Client: My target is a cyclic-phosphate processing Receiver domain-containing protein: MKIYLDDERQTPPGWIRTYWPDEVIALLEAGGVEQISLDHDLGDDARGTGYDVILWIEEAVALQGFCPPQIHIHSANASAVEKMRAGVQAINRLARDNGCRQPTDNRGH

My starting binder is this nanobody: EVQLVESGGGVVQPGGSLRLSCAASGFTFSGSVMYWYRQAAGIERELIASIYEDGSTSYVDSVKGRFTISRDNSENTMYLQMNSLRAEDTGLYYCAALLYYSSNPRRATIYWGQGTLVTVSS

The two are predicted to dock like this:
């Protein structure tokens, strides 16, 4: 299953629409999520941003042995993209310790 | 107490139709996001359709154009109209709801029904 987090853009073909980070997190906990694509700005920062999903995944991988989905970022917010990418790199490093890596290939992580 | 009770499953020929229902109680139905999941034998449960409180919907590609999710807030009931059924649609169909904790409204979890069996046989 591929999950798209955005409040405004059209959902791409093959993706399931979500609007808030807490929905994405609940779906991740339910299982069967292969990929996610995250916007950052969702229209109300007090309710949450796409970065909240990355923070939750990082904690779940580190503390609970969670196997993360493939994570894409589609935000136009350049500073948010920088911090979100750093979070994804941390998630991928932690996930190797859980034995969750994709089958070996020569393209790297 | 939250309860989700599915009905309408059964045996149908390929190309046939079924309508599933999910009766909900124990929460404010009109303010909730609702889902249909399905589970085929030997496969993990998969989300197939979503319906939001404003009636907006989302579908996985494998059911798009064949299945229609809908809700009736006056009856606290969600529906799945399944048309052009195929053998690969065989499985246990679950109603699900995204519910927030009253003590922490930033936290949500998925509540599950018991499932209703759909068999598409040639």
């Amino acid at each position: 299953m591929k999950i798209y987090l955005d409040d405004e853009r059209q959902t791409p073909p093959g993706w399931i629409r979500t609007y808030w980070p807490d929905e994405v997190i609940a779906l991740l906990e339910a299982g069967g999520v292969e990929q996610i694509s995250l916007d950052h700005d969702l229209g109300d920062d007090a309710r949450g941003t796409g970065y909240d999903v990355i923070l939750w995944i990082e904690e779940a991988v580190a503390l609970q042995g969670f196997c993360p989905p493939q994570i894409h970022i589609h935000s136009a917010n350049a500073s948010a993209v920088e911090k979100m990418r750093a979070g994804v790199q941390a998630i991928n490093r932690l996930a190797r310790d859980n034995g969750c890596r994709q089958p070996t290939d020569n393209r790297g992580h | 107490e939250v309860q989700l009770v599915e009905s309408g499953g059964g045996v149908v020929q390929p190309g046939g139709s079924l309508r599933l229902s999910c009766a909900a109680s124990g929460f404010t139905f009109s303010g909730s996001v609702m889902y249909w999941y399905r589970q085929a034998a030997g496969i993990e449960r998969e989300l197939i359709a979503s319906i939001y409180e404003d009636g907006s919907t989302s579908y996985v590609d494998s059911v798009k154009g064949r299945f229609t999710i809908s809700r009736d807030n006056s009856e606290n009931t969600m529906y799945l109209q399944m048309n052009s059924l195929r053998a690969e649609d065989t499985g246990l169909y679950y109603c699900a709801a995204l519910l927030y904790y009253s003590s922490n409204p930033r936290r949500a979890t998925i509540y599950w029904g018991q499932g209703t069996l759909v068999t598409v046989s040639s």

Where do they meet?

Consultant: The target offers a helix bearing acidic Asp22 and Glu23 beside nonpolar Ala26, Leu27 and Ala30. Nearby are its strand residues Ile16 and Arg17, loop residue Tyr19, and helical Arg47 and Asp52. All structures and binding effects here are computed rather than measured. Numbering is sequential along each chain, not by an antibody scheme.

Client: After Tyr52Phe in CDR2 and Leu98Ile in CDR3, how well does the nanobody bind?

Consultant: Probably far less well, so the starting design stays. Tyr52 hydrogen-bonds to the target's Arg17 backbone and Glu23, while Leu98 rests against Glu23. The variant has no reliable pose, and neither substitution can be blamed alone.

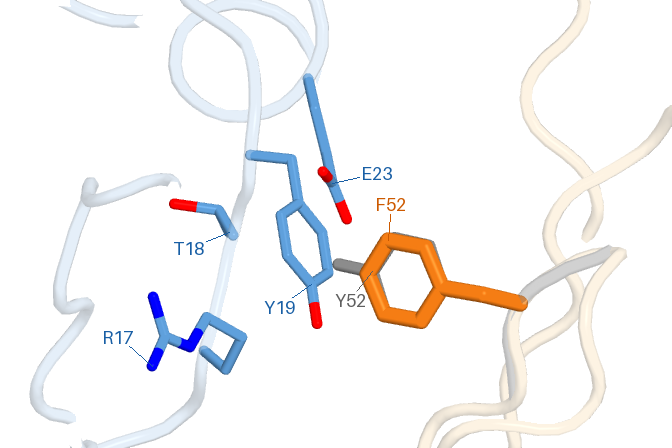
Tyr52Phe overlaid on the earlier pose, with the old side chain gray, the new one orange, and target Arg17, Tyr19 and Glu23 blue. The close-ups each come from a single predicted structure, whose polar contacts are dashed; the text follows the consensus of the predictions, so the two can differ.

Client: Do Tyr35Arg in CDR1 and Thr109Tyr in CDR3 bring stronger binding?

Consultant: No, predicted binding weakens greatly. Tyr35 hydrogen-bonds to target Glu23 and lies against Leu27; Thr109 only grazes Ala26. A charge beside Leu27 may be unwelcome, but no dependable pose emerges to show it.

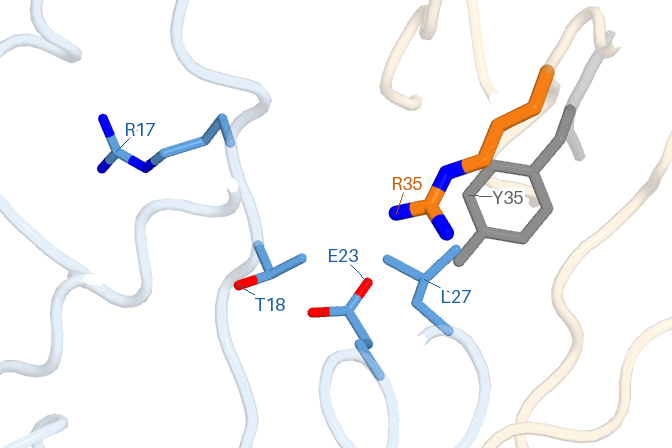
Tyr35Arg near target Glu23 and Leu27.

Client: Which way do Ser58Asp in CDR2 and Tyr100Arg in CDR3 shift affinity?

Consultant: Likely sharply upward, and both carry forward. Asp58 keeps serine's hydrogen bond to the target's Arg17 backbone and adds contact with Trp15 and Ile16. Arg100 trades tyrosine's hydrogen bonds to target Asp22 and Arg47 for salt bridges with Asp22 and Glu23. That pairing plausibly outweighs repulsion from Arg47 and the loss of binder Tyr35's and Tyr52's hydrogen bonds to Glu23, though either substitution could drive the gain.

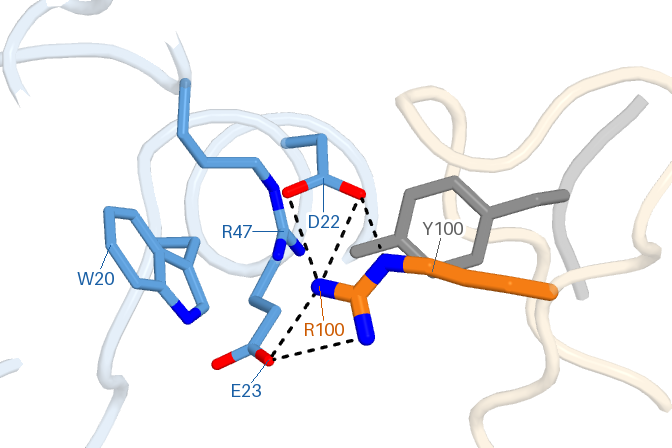
Tyr100Arg near target Asp22, Glu23 and Arg47.

Client: Do Tyr52Met and CDR3's Leu99Ile improve recognition?

Consultant: No, predicted recognition is about the same, and neither is kept. Methionine gives up tyrosine's contacts with target Arg17 but leans on Tyr19, perhaps an even trade. Binder position 99 makes no lasting contact either way.

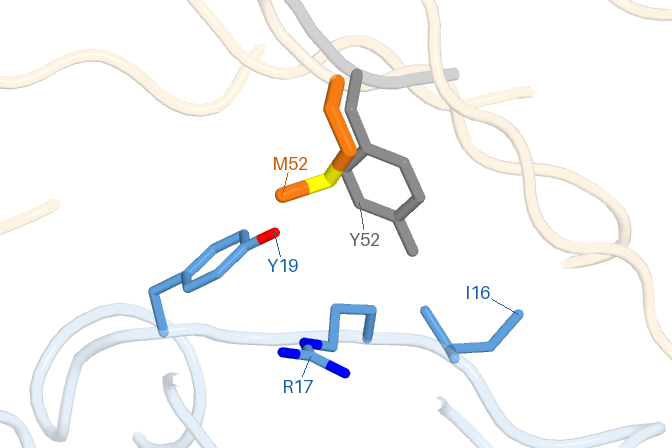
Tyr52Met near target Arg17 and Tyr19.

Client: Might Asp58Ile with Arg100Asn be expected to bind differently?

Consultant: Yes, much poorer binding is expected, with no trustworthy pose. Neutral asparagine cannot reproduce the salt bridges to target Asp22 and Glu23, and isoleucine's side chain cannot hydrogen-bond to the Arg17 backbone. Either loss could matter.

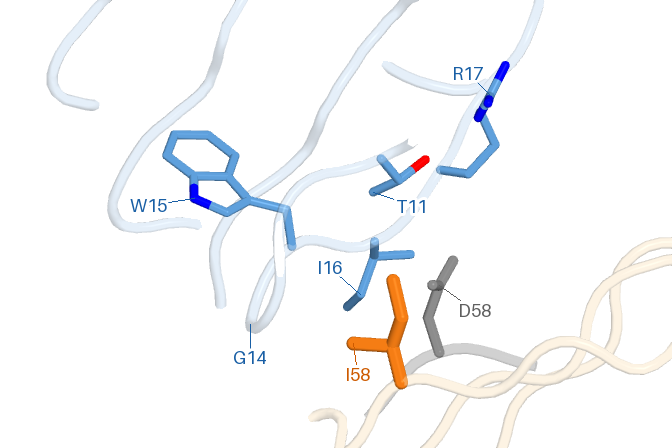
Asp58Ile near target Trp15, Ile16 and Arg17.

Client: After Tyr59Met in CDR2 and Arg107Gln in CDR3, how well does it bind?

Consultant: Probably less well. Before and after, binder position 59 merely brushes target Gly14 and Ile16, and position 107 brushes Asp22. The contacts do not explain the decline.

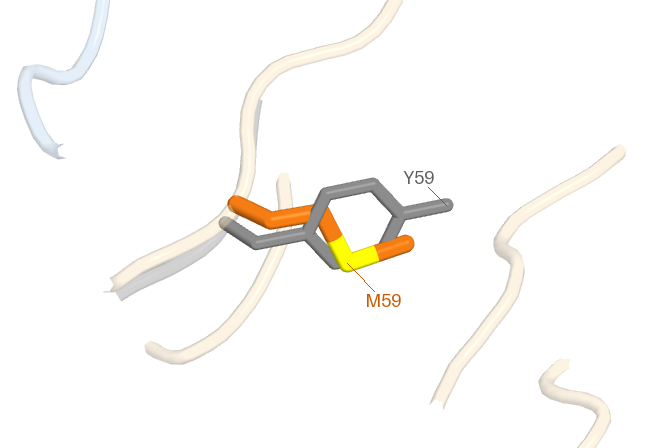
Tyr59Met, with no target residue close enough to draw.

Client: Do Arg107Asn and Ile110Asp in CDR3 give stronger binding than the best design so far?

Consultant: No, modelled binding is far weaker, and the pose is uncertain. Ile110 lies against target Ala26 and Leu27. Aspartate there would probably pay to shed its water without finding a charged partner.

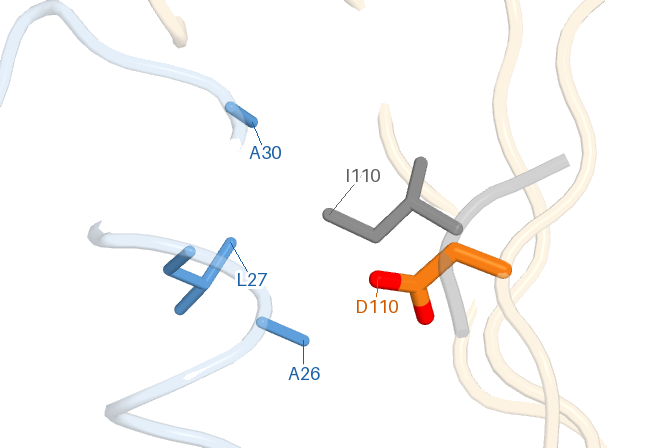
Ile110Asp overlaid on the earlier pose, near target Ala26, Leu27 and Ala30.

Client: Where does affinity go with CDR2's Ser50Met and Arg100Ser?

Consultant: Likely steeply downward, leaving no convincing pose. Serine at 100 lacks the reach and charge to bridge target Asp22 and Glu23. Binder Ser50 hardly meets target Ile16, and the effect of enlarging it cannot be separated out.

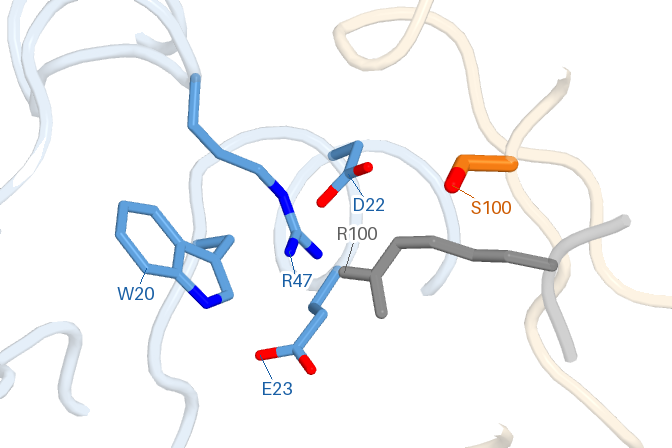
Arg100Ser near target Asp22 and Glu23.

Client: Do Tyr35Trp and CDR3's Ser102Pro confer improved recognition?

Consultant: Yes, predicted recognition improves, making this the best design so far. Tyr35 touches target Leu27, whereas the larger tryptophan covers Ala26 too. The pose shifts, bringing binder Val33 against target Glu23 and binder Tyr37 against Leu27, while some other contacts lapse. Broader nonpolar coverage may explain the gain, although Pro102, which like serine makes no steady contact, could help by stiffening its loop.

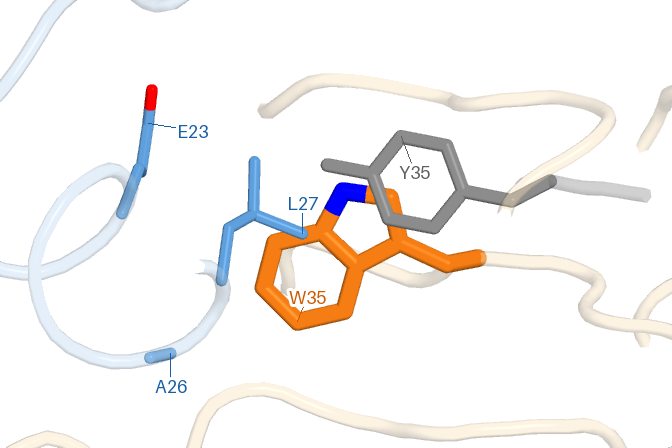
Tyr35Trp near target Ala26 and Leu27.

Client: Might CDR1's Val33Pro with Trp35Tyr be expected to change binding?

Consultant: Yes, far poorer binding is expected, without a reliable pose. Val33 meets target Glu23, and Trp35 spans Ala26 and Leu27. Since earlier designs hold a pose with Tyr35, proline may be adding harm by distorting CDR1.

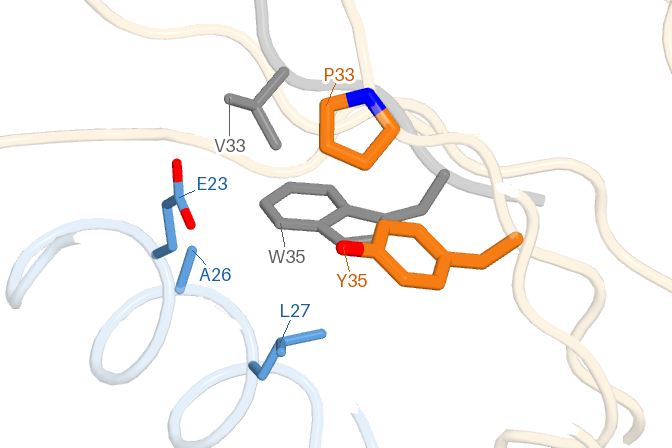
Trp35Tyr and Val33Pro near target Glu23, Ala26 and Leu27.

Client: After Tyr52Leu and CDR3's Ala108Met, how well does it bind?

Consultant: Probably less well than before. Leucine retains contact with target Arg17 and Tyr19 but drops the backbone hydrogen bond. Met108 touches target Asp22 as alanine does, yet binder Leu98 and Arg100 lose their packing there, which may reflect crowding.

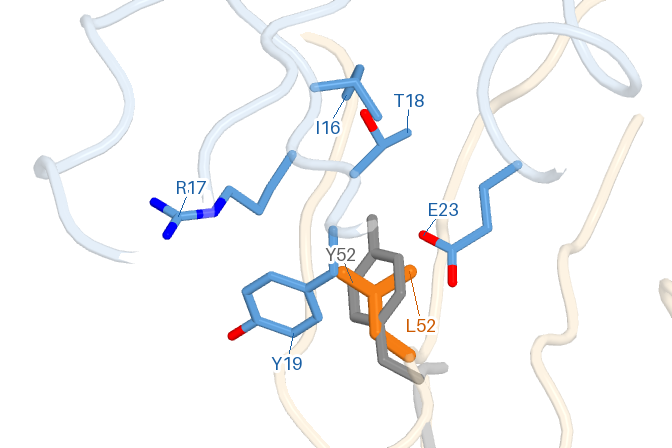
Tyr52Leu near target Arg17 and Tyr19.

Client: Do Leu98Asp and Arg100Ser strengthen binding?

Consultant: No, predicted binding weakens greatly, and no pose is dependable. Leu98 sits against target Asp22 and Glu23, both paired with Arg100. Removing the positive charge while adding a negative one probably turns attraction into repulsion.

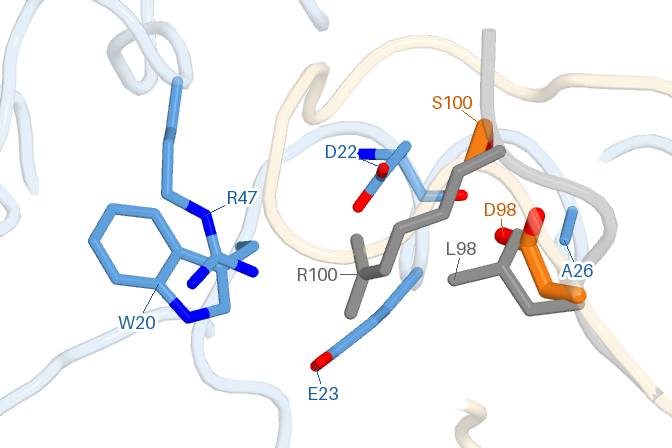
Arg100Ser and Leu98Asp overlaid on the earlier pose, near target Asp22 and Glu23.

Client: In which direction does Trp35Ala alone move affinity?

Consultant: Likely far downward, with no settled pose. A methyl group cannot cover target Ala26 and Leu27 as the indole ring does. This step isolates the position, suggesting that its bulk anchors the interface.

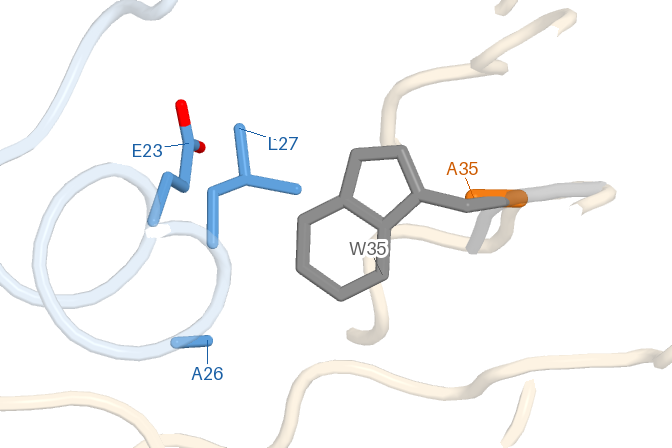
Trp35Ala overlaid on the earlier pose, near target Ala26 and Leu27.

Client: Does Tyr52Phe alone improve recognition?

Consultant: Yes, recognition is predicted to improve, and Phe52 is kept. Losing the hydroxyl costs the hydrogen bond to the target's Arg17 backbone, but the ring still meets Arg17 and Tyr19 and adds Glu23. Elsewhere, binder Leu47 gains target Leu27, while binder Thr109 loses a hydrogen bond to target Glu29. Better seating apparently outweighs those losses. The first step's decline may therefore stem from Leu98Ile or from the different surrounding sequence.

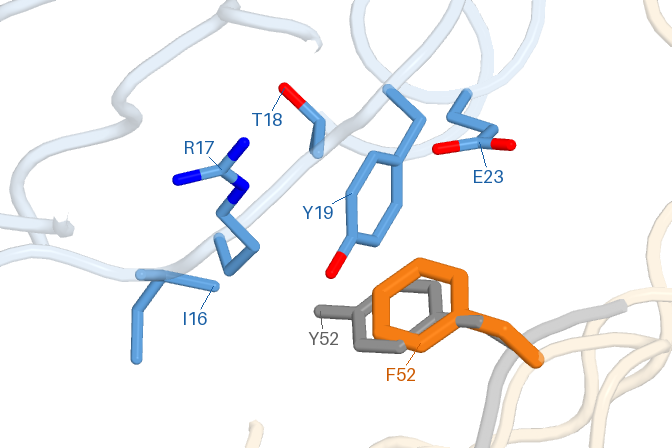
Tyr52Phe near target Arg17, Tyr19 and Glu23.

Client: Might Phe52Tyr with Arg100Tyr be expected to bind differently?

Consultant: Yes, much poorer binding is expected. Tyr52 regains its bond to the target's Arg17 backbone but undoes the previous step. Tyr100 hydrogen-bonds to target Asp22, probably a poor exchange for the salt bridges.

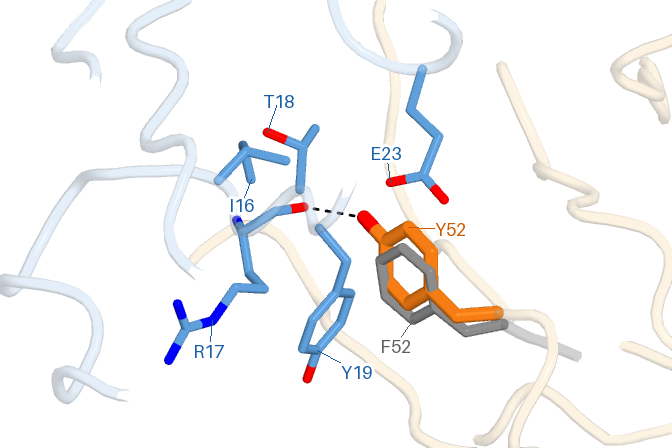
Phe52Tyr near target Arg17, Thr18, Tyr19 and Glu23.

Client: After Phe52Arg and Arg100Tyr, how well does it bind?

Consultant: Probably far less well. Arg52 bonds to the target's Arg17 backbone and forms a salt bridge with Glu23, while Tyr100 swaps arginine's bridges for a hydrogen bond to target Arg47. The pose shifts, and binder Trp35 leaves Ala26. Positive charge at 52 apparently cannot stand in for charge at 100.

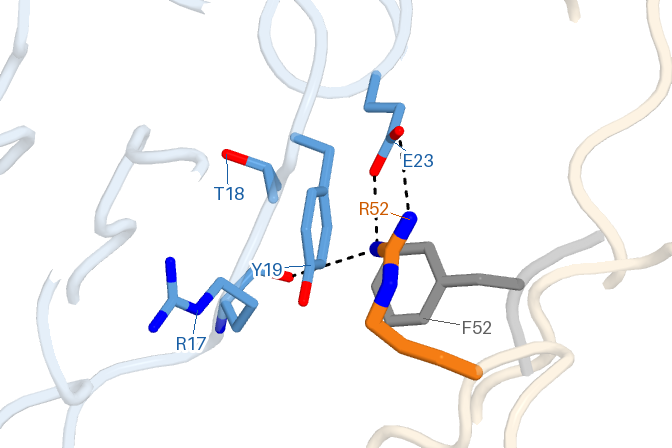
Phe52Arg near target Arg17, Tyr19 and Glu23.

Client: Do Phe52Ala and Leu98Phe bring stronger binding?

Consultant: No, computed binding is far weaker. Alanine loses target Arg17 and Glu23 and scarcely reaches Tyr19. Phe98 keeps leucine's contacts and adds target Ala26, which binder Trp35 loses. A gap at 52 and crowding at 98 could both contribute.

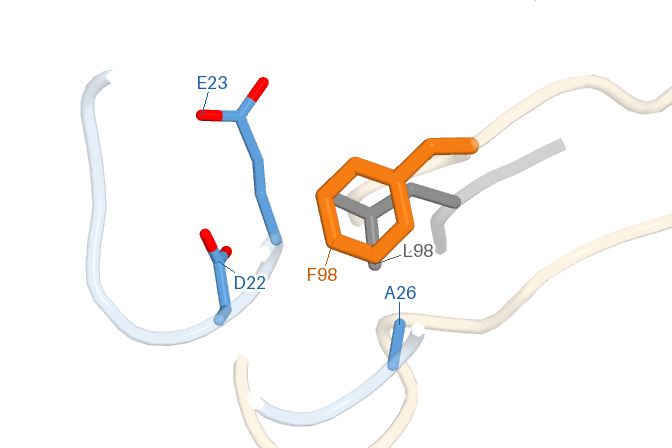
Leu98Phe near target Asp22, Glu23 and Ala26.

Client: Which way do Arg100Gln and Arg106Ile in CDR3 shift affinity?

Consultant: Likely downward. Glutamine hydrogen-bonds to target Asp22 but forms no salt bridges. Isoleucine still touches target Asp52, but lacks Arg106's salt bridge to it and contact with Leu55. Lost charge pairing is a plausible cause at either position.

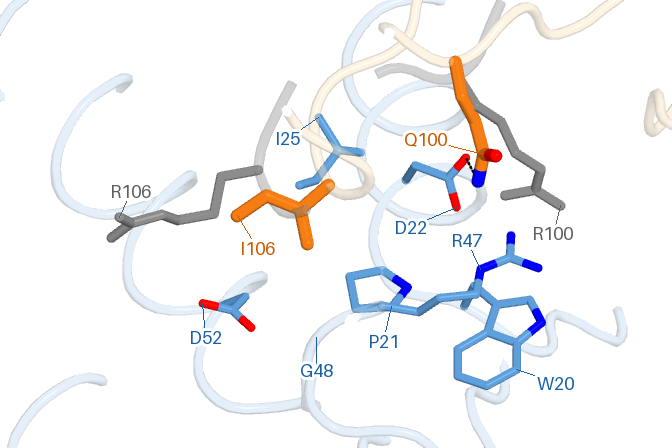
Arg106Ile and Arg100Gln near target Asp22, Arg47 and Asp52.

Client: Which design is best overall?

Consultant: The one carrying Tyr35Trp, Tyr52Phe, Ser58Asp, Tyr100Arg and Ser102Pro. It has a confidently modelled interface and is predicted to bind far better than the start.

Its sequence is: EVQLVESGGGVVQPGGSLRLSCAASGFTFSGSVMWWYRQAAGIERELIASIFEDGSTDYVDSVKGRFTISRDNSENTMYLQMNSLRAEDTGLYYCAALLRYPSNPRRATIYWGQGTLVTVSS

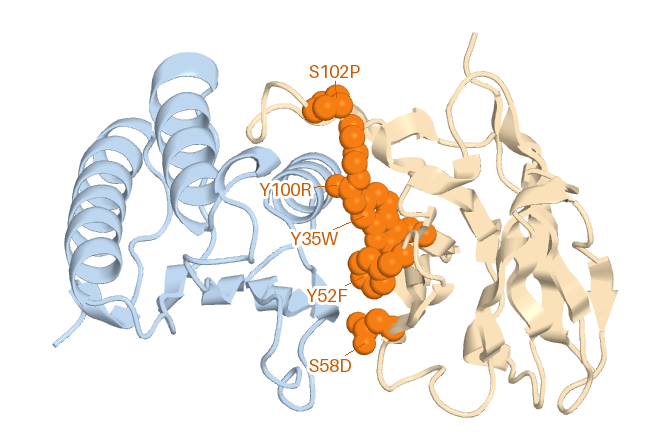
The final complex, with the target pale blue, the binder pale orange, and side chains that differ from the start as orange spheres.

Client: What does this target want from a binder?

Consultant: The predictions favor tryptophan at binder position 35, covering target Ala26 and Leu27, and phenylalanine at 52, against Arg17, Tyr19 and Glu23. Single substitutions support both.

Paired substitutions give less direct support for arginine at 100, bridging target Asp22 and Glu23; arginine at 106, facing Asp52; a small hydrogen-bonding residue such as aspartate at 58, beside the Arg17 backbone; and leucine at 98, against the acidic pair.

The predictions argue against shrinking binder positions 35 or 52 to alanine, removing the charge at 100, placing acids at 98 or 110, and putting proline at 33.